# Antibody variants against a DUF4913 domain-containing protein

The target is a DUF4913 domain-containing protein from Actinomycetaceae.

Target sequence: MSNEEQTPDLYYPTVDVFVRSFLVRIYERALPKGRMTWCPQWWKHDEAVYRLQALWLAWEHMRVNDGPISSAQWLVSYADPIMTVLLDNDGPFKGCSVEGGHRDLRPHPDGELPCEVADPQAIAPRE

Starting antibody Fv, numbered sequentially along each chain: VH: QVQLVQSGAEVKKPGASVKVSCKASGYGFDQDSYHWVRQAPGQGLEWMGRIFPGLSSKKYAPRLQDRVTMTRDTSTSTVYMELSSLRSEDTAVYYCARTPQILPPDVKQELYWGQGTTVTVSS VL: DVVMTQSPLSLPVTLGQPASISCKSSQSLLDDYGENLLNWFQQRPGQSPRRLIYKASNRDSGVPDRFSGSGSGTDFTLKISRVEAEDVGVYYCMQDDATSFTFGQGTRLEIK

Predicted starting complex, target first:
Amino acid sequence: MSNEEQTPDLYYPTVDVFVRSFLVRIYERALPKGRMTWCPQWWKHDEAVYRLQALWLAWEHMRVNDGPISSAQWLVSYADPIMTVLLDNDGPFKGCSVEGGHRDLRPHPDGELPCEVADPQAIAPRE
Amino acid sequence: QVQLVQSGAEVKKPGASVKVSCKASGYGFDQDSYHWVRQAPGQGLEWMGRIFPGLSSKKYAPRLQDRVTMTRDTSTSTVYMELSSLRSEDTAVYYCARTPQILPPDVKQELYWGQGTTVTVSS
Amino acid sequence: DVVMTQSPLSLPVTLGQPASISCKSSQSLLDDYGENLLNWFQQRPGQSPRRLIYKASNRDSGVPDRFSGSGSGTDFTLKISRVEAEDVGVYYCMQDDATSFTFGQGTRLEIK
């Protein structure tokens, strides 16, 4: 029996199709200047790519594996929190807008969050 | 940095099965697709199928769908291709290939190949 | 399903001369963004395939600028402006539509 061949193909074959064909239609809304923004070339933002890939994967998973309330659970548990972060004017789309498009506003490669590493040589050996 | 490391060469008899592994390193195992492509000696490249490990979603080439099975092990970041009822015509180099499940405009789609696994089917 | 047809299948070329390889698909390879989902690969003797061109016209990293791709929809061309000895091998066009790969038959480039 080849029922494993019926485990789901992706309904949206790529995350960009998912965003374009589904997600942005659900989140159609006014974006008040200074509070909310969106980037029409969202794929140019690494954080947005990661978050939207995770959101799309969750949607595809829950569509197949969860019961009839999966849309509500997905929306409340994953979509709303992720979209709240993405649409925040100080979030990953800062400097971009629907009207102005993508603005590459990272001033330097040093936009990464700094991380200190404990130096093993800084801990003096006992004895 | 993404790397794909495949299992070693195999010698099999007709009628047997072979299972080739492809271990992915780096981040995002569940977010990428893994394709299997083979090349018989002196022949062109033949797509065998694809697995998307995040959902264990699979699509097989119609010519092979009766004999090919693709699986994954999320805990080891490894995908597998098993080909059953082997024939001498299945002698080939088998490649795995990894690509992100995203096709945005104006951006290079990354594509990573494993080193290839030689499978020889001889009587 | 999509069928990819290359011509010629065998291409003898004199060193330093241009070479041109055609790839035709049974269906349009344009996506919703207007980009052509066509790749070109080179496979040198005894080696794994190497991507030369993605999205019909963009050179991959480290590919010499004597390689160029053009075309749209169903008709695509790979050109080598001046063939060098290391260009010997088989060239494949391939569609990647995010669900499957479809390869052309290959074009064997040889030095006369």

All structures and shifts in binding described here are computed predictions, with no measurement to confirm them.

## Heavy-chain Y27W

We begin with Y27W in heavy-chain CDR-H1, and predicted binding is essentially unchanged. The tyrosine rests against target Y50, whereas the tryptophan only grazes it. The larger ring offers no apparent advantage, so the starting design remains the running best.

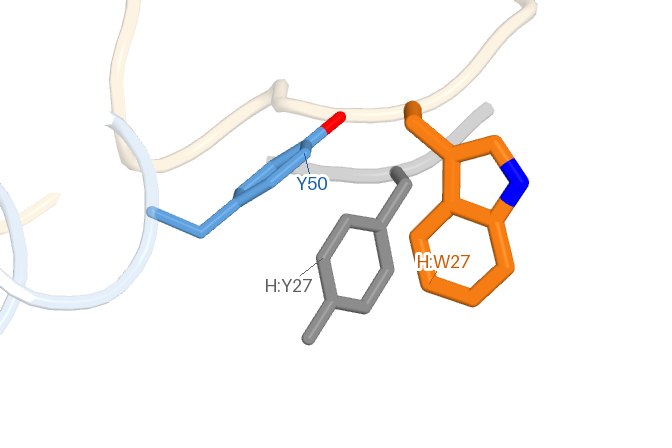
Heavy-chain Y27W beside target Y50, with the old side chain in gray, the new one in orange and the target in blue. These views use one predicted model apiece and draw its polar contacts as dashes; some don't hold up in repeat predictions, and the text doesn't count them.

## Heavy-chain F52N and Q101N

Next, heavy-chain F52N in CDR-H2 and Q101N in CDR-H3 are together predicted to weaken binding greatly. F52 lies against target W56 and L57, while Q101 meets W56 and hydrogen-bonds to the target backbone at P13 and V15. The variant cannot be placed reliably. Short, polar asparagines may fail to reach these partners, but we cannot separate their effects, and neither is kept.

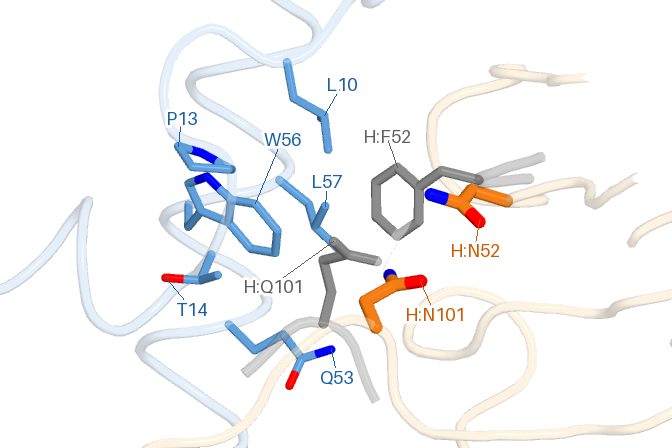
Heavy-chain F52N and Q101N with target P13, W56 and L57.

## Heavy-chain L103R

Heavy-chain L103R, in CDR-H3, is predicted to improve binding. Like leucine, arginine sits against target T14 and hydrogen-bonds through its backbone to target D16. The pose shifts, however. Heavy-chain I102 leaves D16, while heavy-chain D106 gains packing and a hydrogen bond with target W43, plus a salt bridge to target K44. The benefit may therefore be indirect. R103 joins the running best.

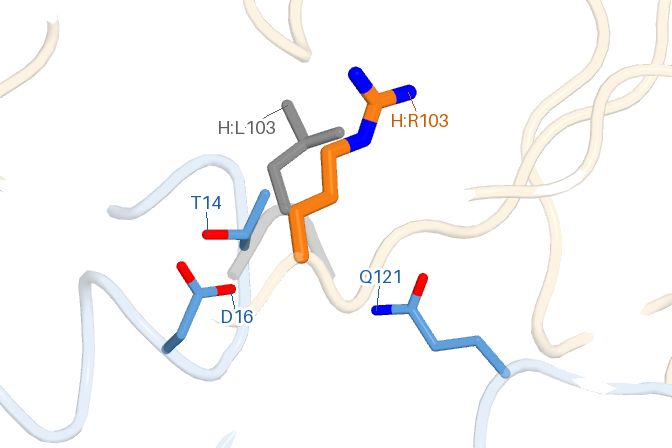
Heavy-chain L103R with target T14, D16 and Q121.

## Heavy-chain P100S and R103F

Pairing heavy-chain P100S with R103F in the same loop is expected to reduce affinity. Serine gives up the proline's contact with target Q121, while phenylalanine preserves the contacts with target T14 and D16. The pose moves again: heavy-chain V107 settles against target W43, and heavy-chain D106 loses its hold on target W43 and K44. Those losses could explain the decline, with either change responsible. We keep P100 and R103.

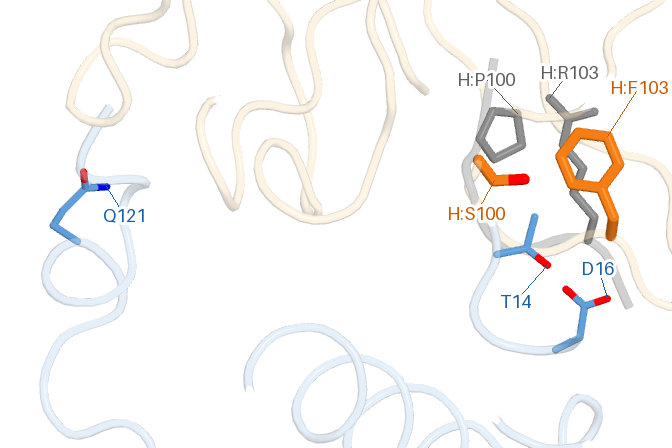
Heavy-chain P100S and R103F with target T14, D16 and Q121.

## Heavy-chain I102L

Still in CDR-H3, heavy-chain I102L is predicted to strengthen binding. Isoleucine touches target V15 and Q121; leucine keeps V15 and trades Q121 for target W42 and V49. Moving the side chain's branch outward probably suits this hydrophobic patch. Heavy-chain S57 also gains a hydrogen bond to target D9, and we carry L102 forward.

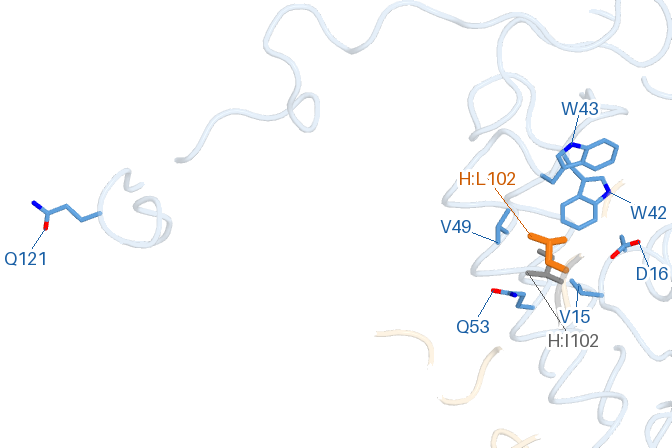
Heavy-chain I102L among target V15, W42, V49 and Q121.

## Heavy-chain Q101H

With heavy-chain Q101H alone, predicted binding is sharply reduced. Glutamine bonds to the target backbone at P13 and V15 and leans on target W56, but the histidine variant has no dependable pose to compare. A rigid ring may be unable to reproduce the fit of the flexible amide side chain. Q101 stays.

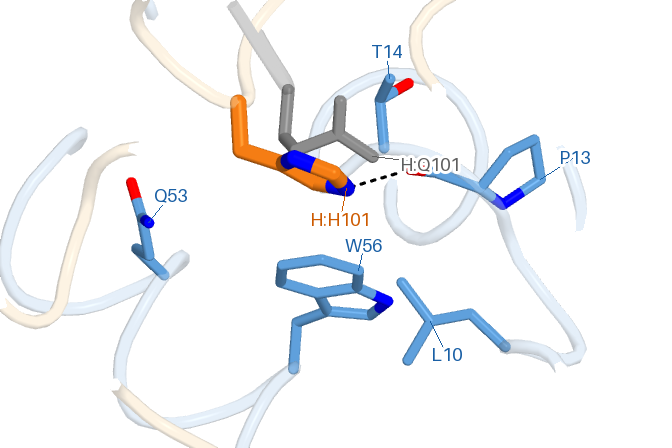
Heavy-chain Q101H near target P13, T14 and W56.

## Heavy-chain P105K

Farther along CDR-H3, heavy-chain P105K is predicted to impair binding severely. Proline lies against target W43, and where lysine would sit is uncertain. Proline both stiffens a loop and pairs well with aromatic rings, so losing either property could matter. The running best keeps P105.

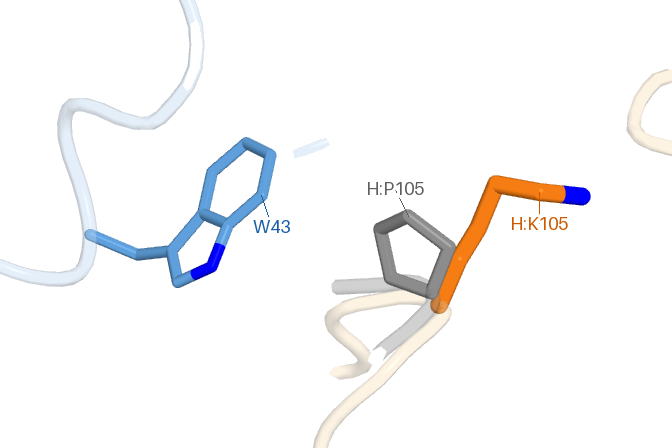
Heavy-chain P105K, laid onto the earlier design's pose, beside target W43.

## Heavy-chain Q31F and F52I

This round combines heavy-chain Q31F in CDR-H1 with F52I in CDR-H2, and the variant is expected to be a stronger binder. Where glutamine only brushes target Q53, phenylalanine covers Y50, Q53, A54 and L57 on the target helix. Position 52 retreats, from packing against target L10, W56 and L57 to skimming L10 and W56.

Elsewhere, heavy-chain L55 reaches target W56, and the backbone of heavy-chain K58 bonds to target T7. Target D9 exchanges its links to heavy-chain R50 and S57 for a salt bridge with heavy-chain K59, and heavy-chain L102 loses target V49. The new aromatic packing is a plausible source of the gain, but neither change is tested alone. Both enter the running best.

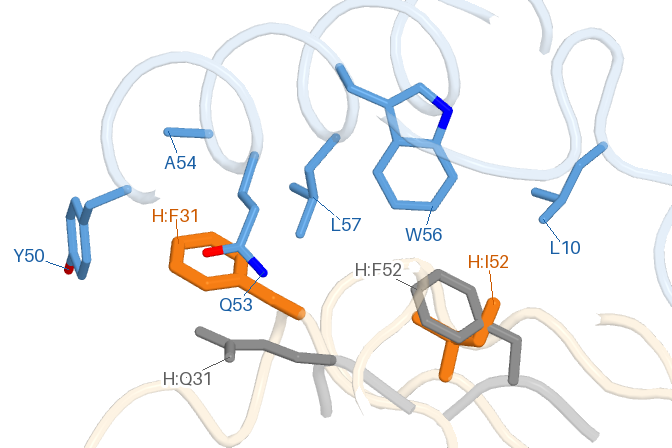
Heavy-chain Q31F and F52I with target L10, Y50, Q53, A54, W56 and L57.

## Heavy-chain S57A

Heavy-chain S57A, in CDR-H2, leaves predicted binding about the same. Both residues make only glancing contact with target T7 and L10, suggesting that the hydroxyl contributes little here. Heavy-chain K58 gains a backbone-to-backbone hydrogen bond with T7, without evident benefit. We retain S57.

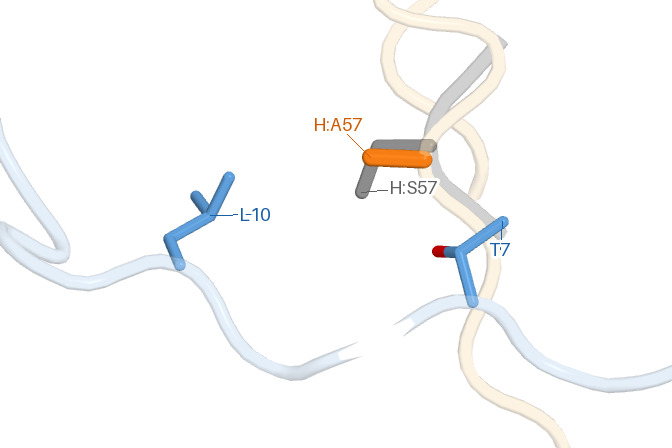
Heavy-chain S57A near target T7 and L10.

## Heavy-chain G54D and L102F

Heavy-chain G54D in CDR-H2, together with L102F in CDR-H3, is expected to reduce affinity substantially. Glycine lightly touches target L57, while aspartate finds no stable partner. Phenylalanine keeps target V15 and W42 and adds D16, W43 and V49, though heavy-chain L55 loses target W56.

The contacts alone do not explain so large a drop. The ring may crowd its site, or CDR-H2 may need glycine's flexibility. Both changes are set aside.

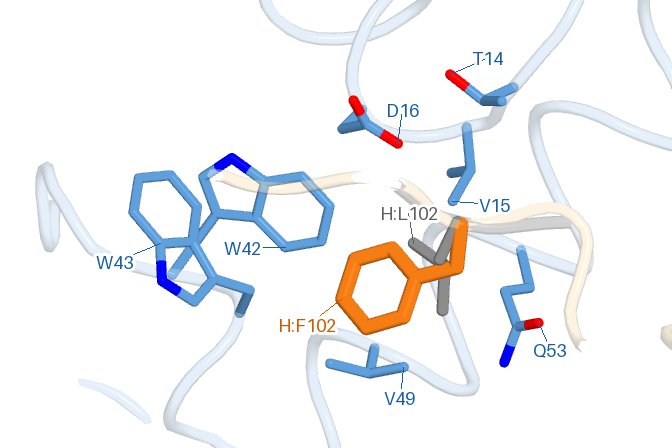
Heavy-chain L102F among target V15, D16, W42, W43 and V49.

## Heavy-chain Q101K and P104V

Heavy-chain Q101K and P104V, both in CDR-H3, are predicted to weaken binding markedly. Yet lysine keeps the contacts with target P13, V15 and W56, and valine keeps those with target D16 and W43. Heavy-chain I52 and L102 even gain packing, while heavy-chain L55 and P105 lose target W56 and W43, respectively. A poorly accommodated charge or an altered loop shape might be the cause. The running best stands.

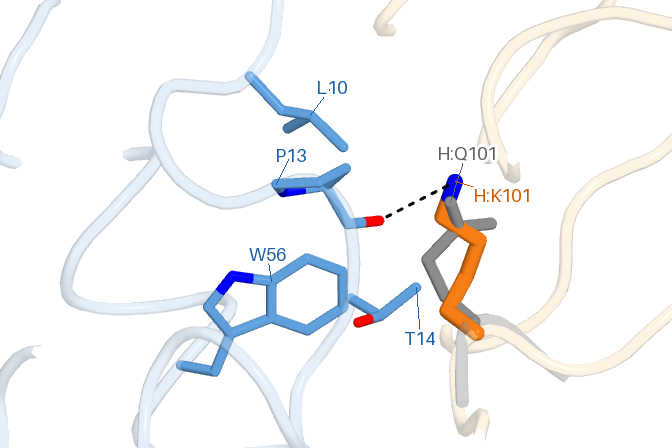
Heavy-chain Q101K with target L10, P13, T14 and W56.

## Heavy-chain F31Y and P104Y

With heavy-chain F31Y and P104Y, the antibody is expected to be a much weaker binder. Y31 covers the same helical patch as phenylalanine, and Y104 adds target W42 to D16 and W43. Heavy-chain L102 and D106 gain contacts, but heavy-chain P105 again comes away from target W43. Both variants replacing P104 share that loss, suggesting that this proline positions its neighbor, although each carries a second change. We keep F31 and P104.

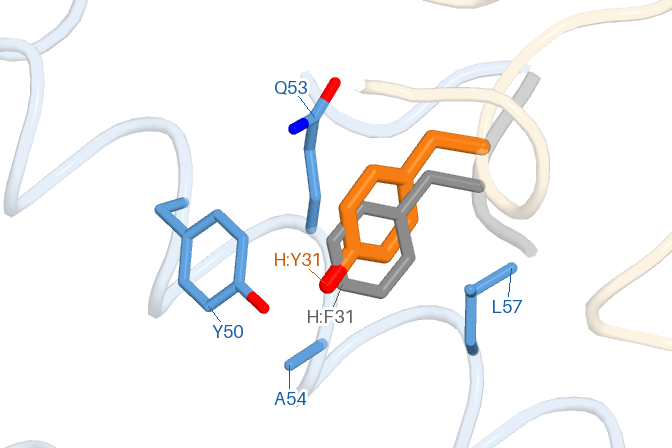
Heavy-chain F31Y against target Y50, Q53, A54 and L57.

## Heavy-chain D32S

In CDR-H1, heavy-chain D32S is predicted to impair binding. Aspartate has only marginal contact with target Q53, and serine has no lasting contact at all. That small difference does not readily explain the outcome. The aspartate stays.

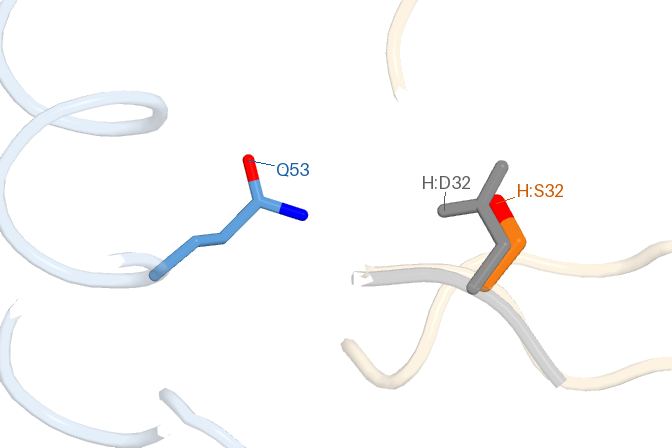
Heavy-chain D32S near target Q53.

## Heavy-chain K58H

After heavy-chain K58H in CDR-H2, predicted binding is effectively unchanged. Lysine's backbone hydrogen-bonds to target T7; histidine instead rests against T7 and bonds to the backbone of target E5. Heavy-chain K59 loses its salt bridge to target D9, so gains and losses may cancel. K58 is retained.

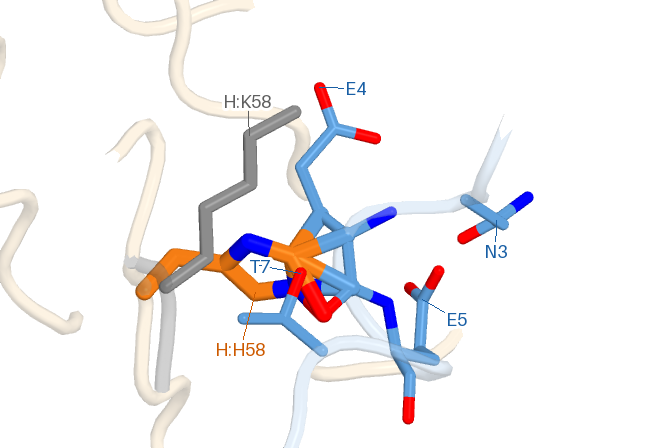
Heavy-chain K58H with target N3, E4, E5 and T7.

## Heavy-chain Q31F, F52I, I102L and L103R together

The best design overall carries these four changes. It is expected to be a much stronger binder than the start, though confidence in its modelled interface is moderate.

Its sequence: VH: QVQLVQSGAEVKKPGASVKVSCKASGYGFDFDSYHWVRQAPGQGLEWMGRIIPGLSSKKYAPRLQDRVTMTRDTSTSTVYMELSSLRSEDTAVYYCARTPQLRPPDVKQELYWGQGTTVTVSS VL: DVVMTQSPLSLPVTLGQPASISCKSSQSLLDDYGENLLNWFQQRPGQSPRRLIYKASNRDSGVPDRFSGSGSGTDFTLKISRVEAEDVGVYYCMQDDATSFTFGQGTRLEIK

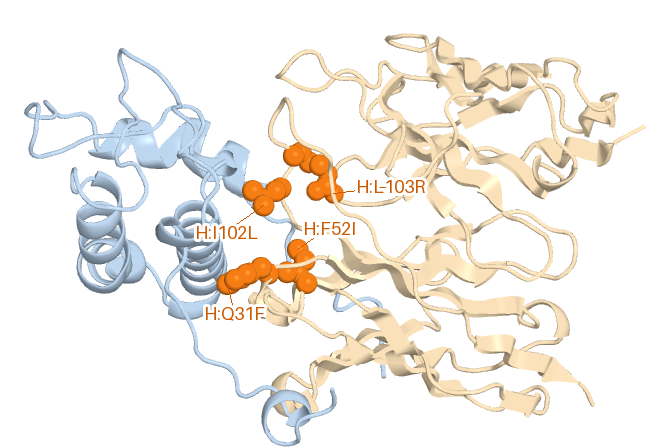
The whole complex, with the target in pale blue, the antibody in pale orange and heavy-chain Q31F, F52I, I102L and L103R as orange spheres.

So what does this target want? The predictions favor a heavy-chain CDR-H3 that bonds to the target's P13 to D16 stretch and fits against its W42 and W43. That means glutamine at 101, leucine at 102, arginine at 103 and prolines at 104 and 105.

Along the target helix from Y50 to H61, they favor hydrophobic cover from heavy-chain Y27, L55 and F31, the last in combination with I52. Polar contacts complete the modelled interface: heavy-chain K58, K59 and nearby framework residues meet the target's N-terminal loop, while light-chain D32 and Y33, never varied here, engage target R20.

Heavy-chain positions 27, 57 and 58 tolerate the changes tried. The predictions argue against replacing heavy-chain Q101, P105 or D32 and, from paired changes only, against disturbing P100, P104 or G54 or enlarging L102. They favor a well-fitting loop over one that simply touches more of the target.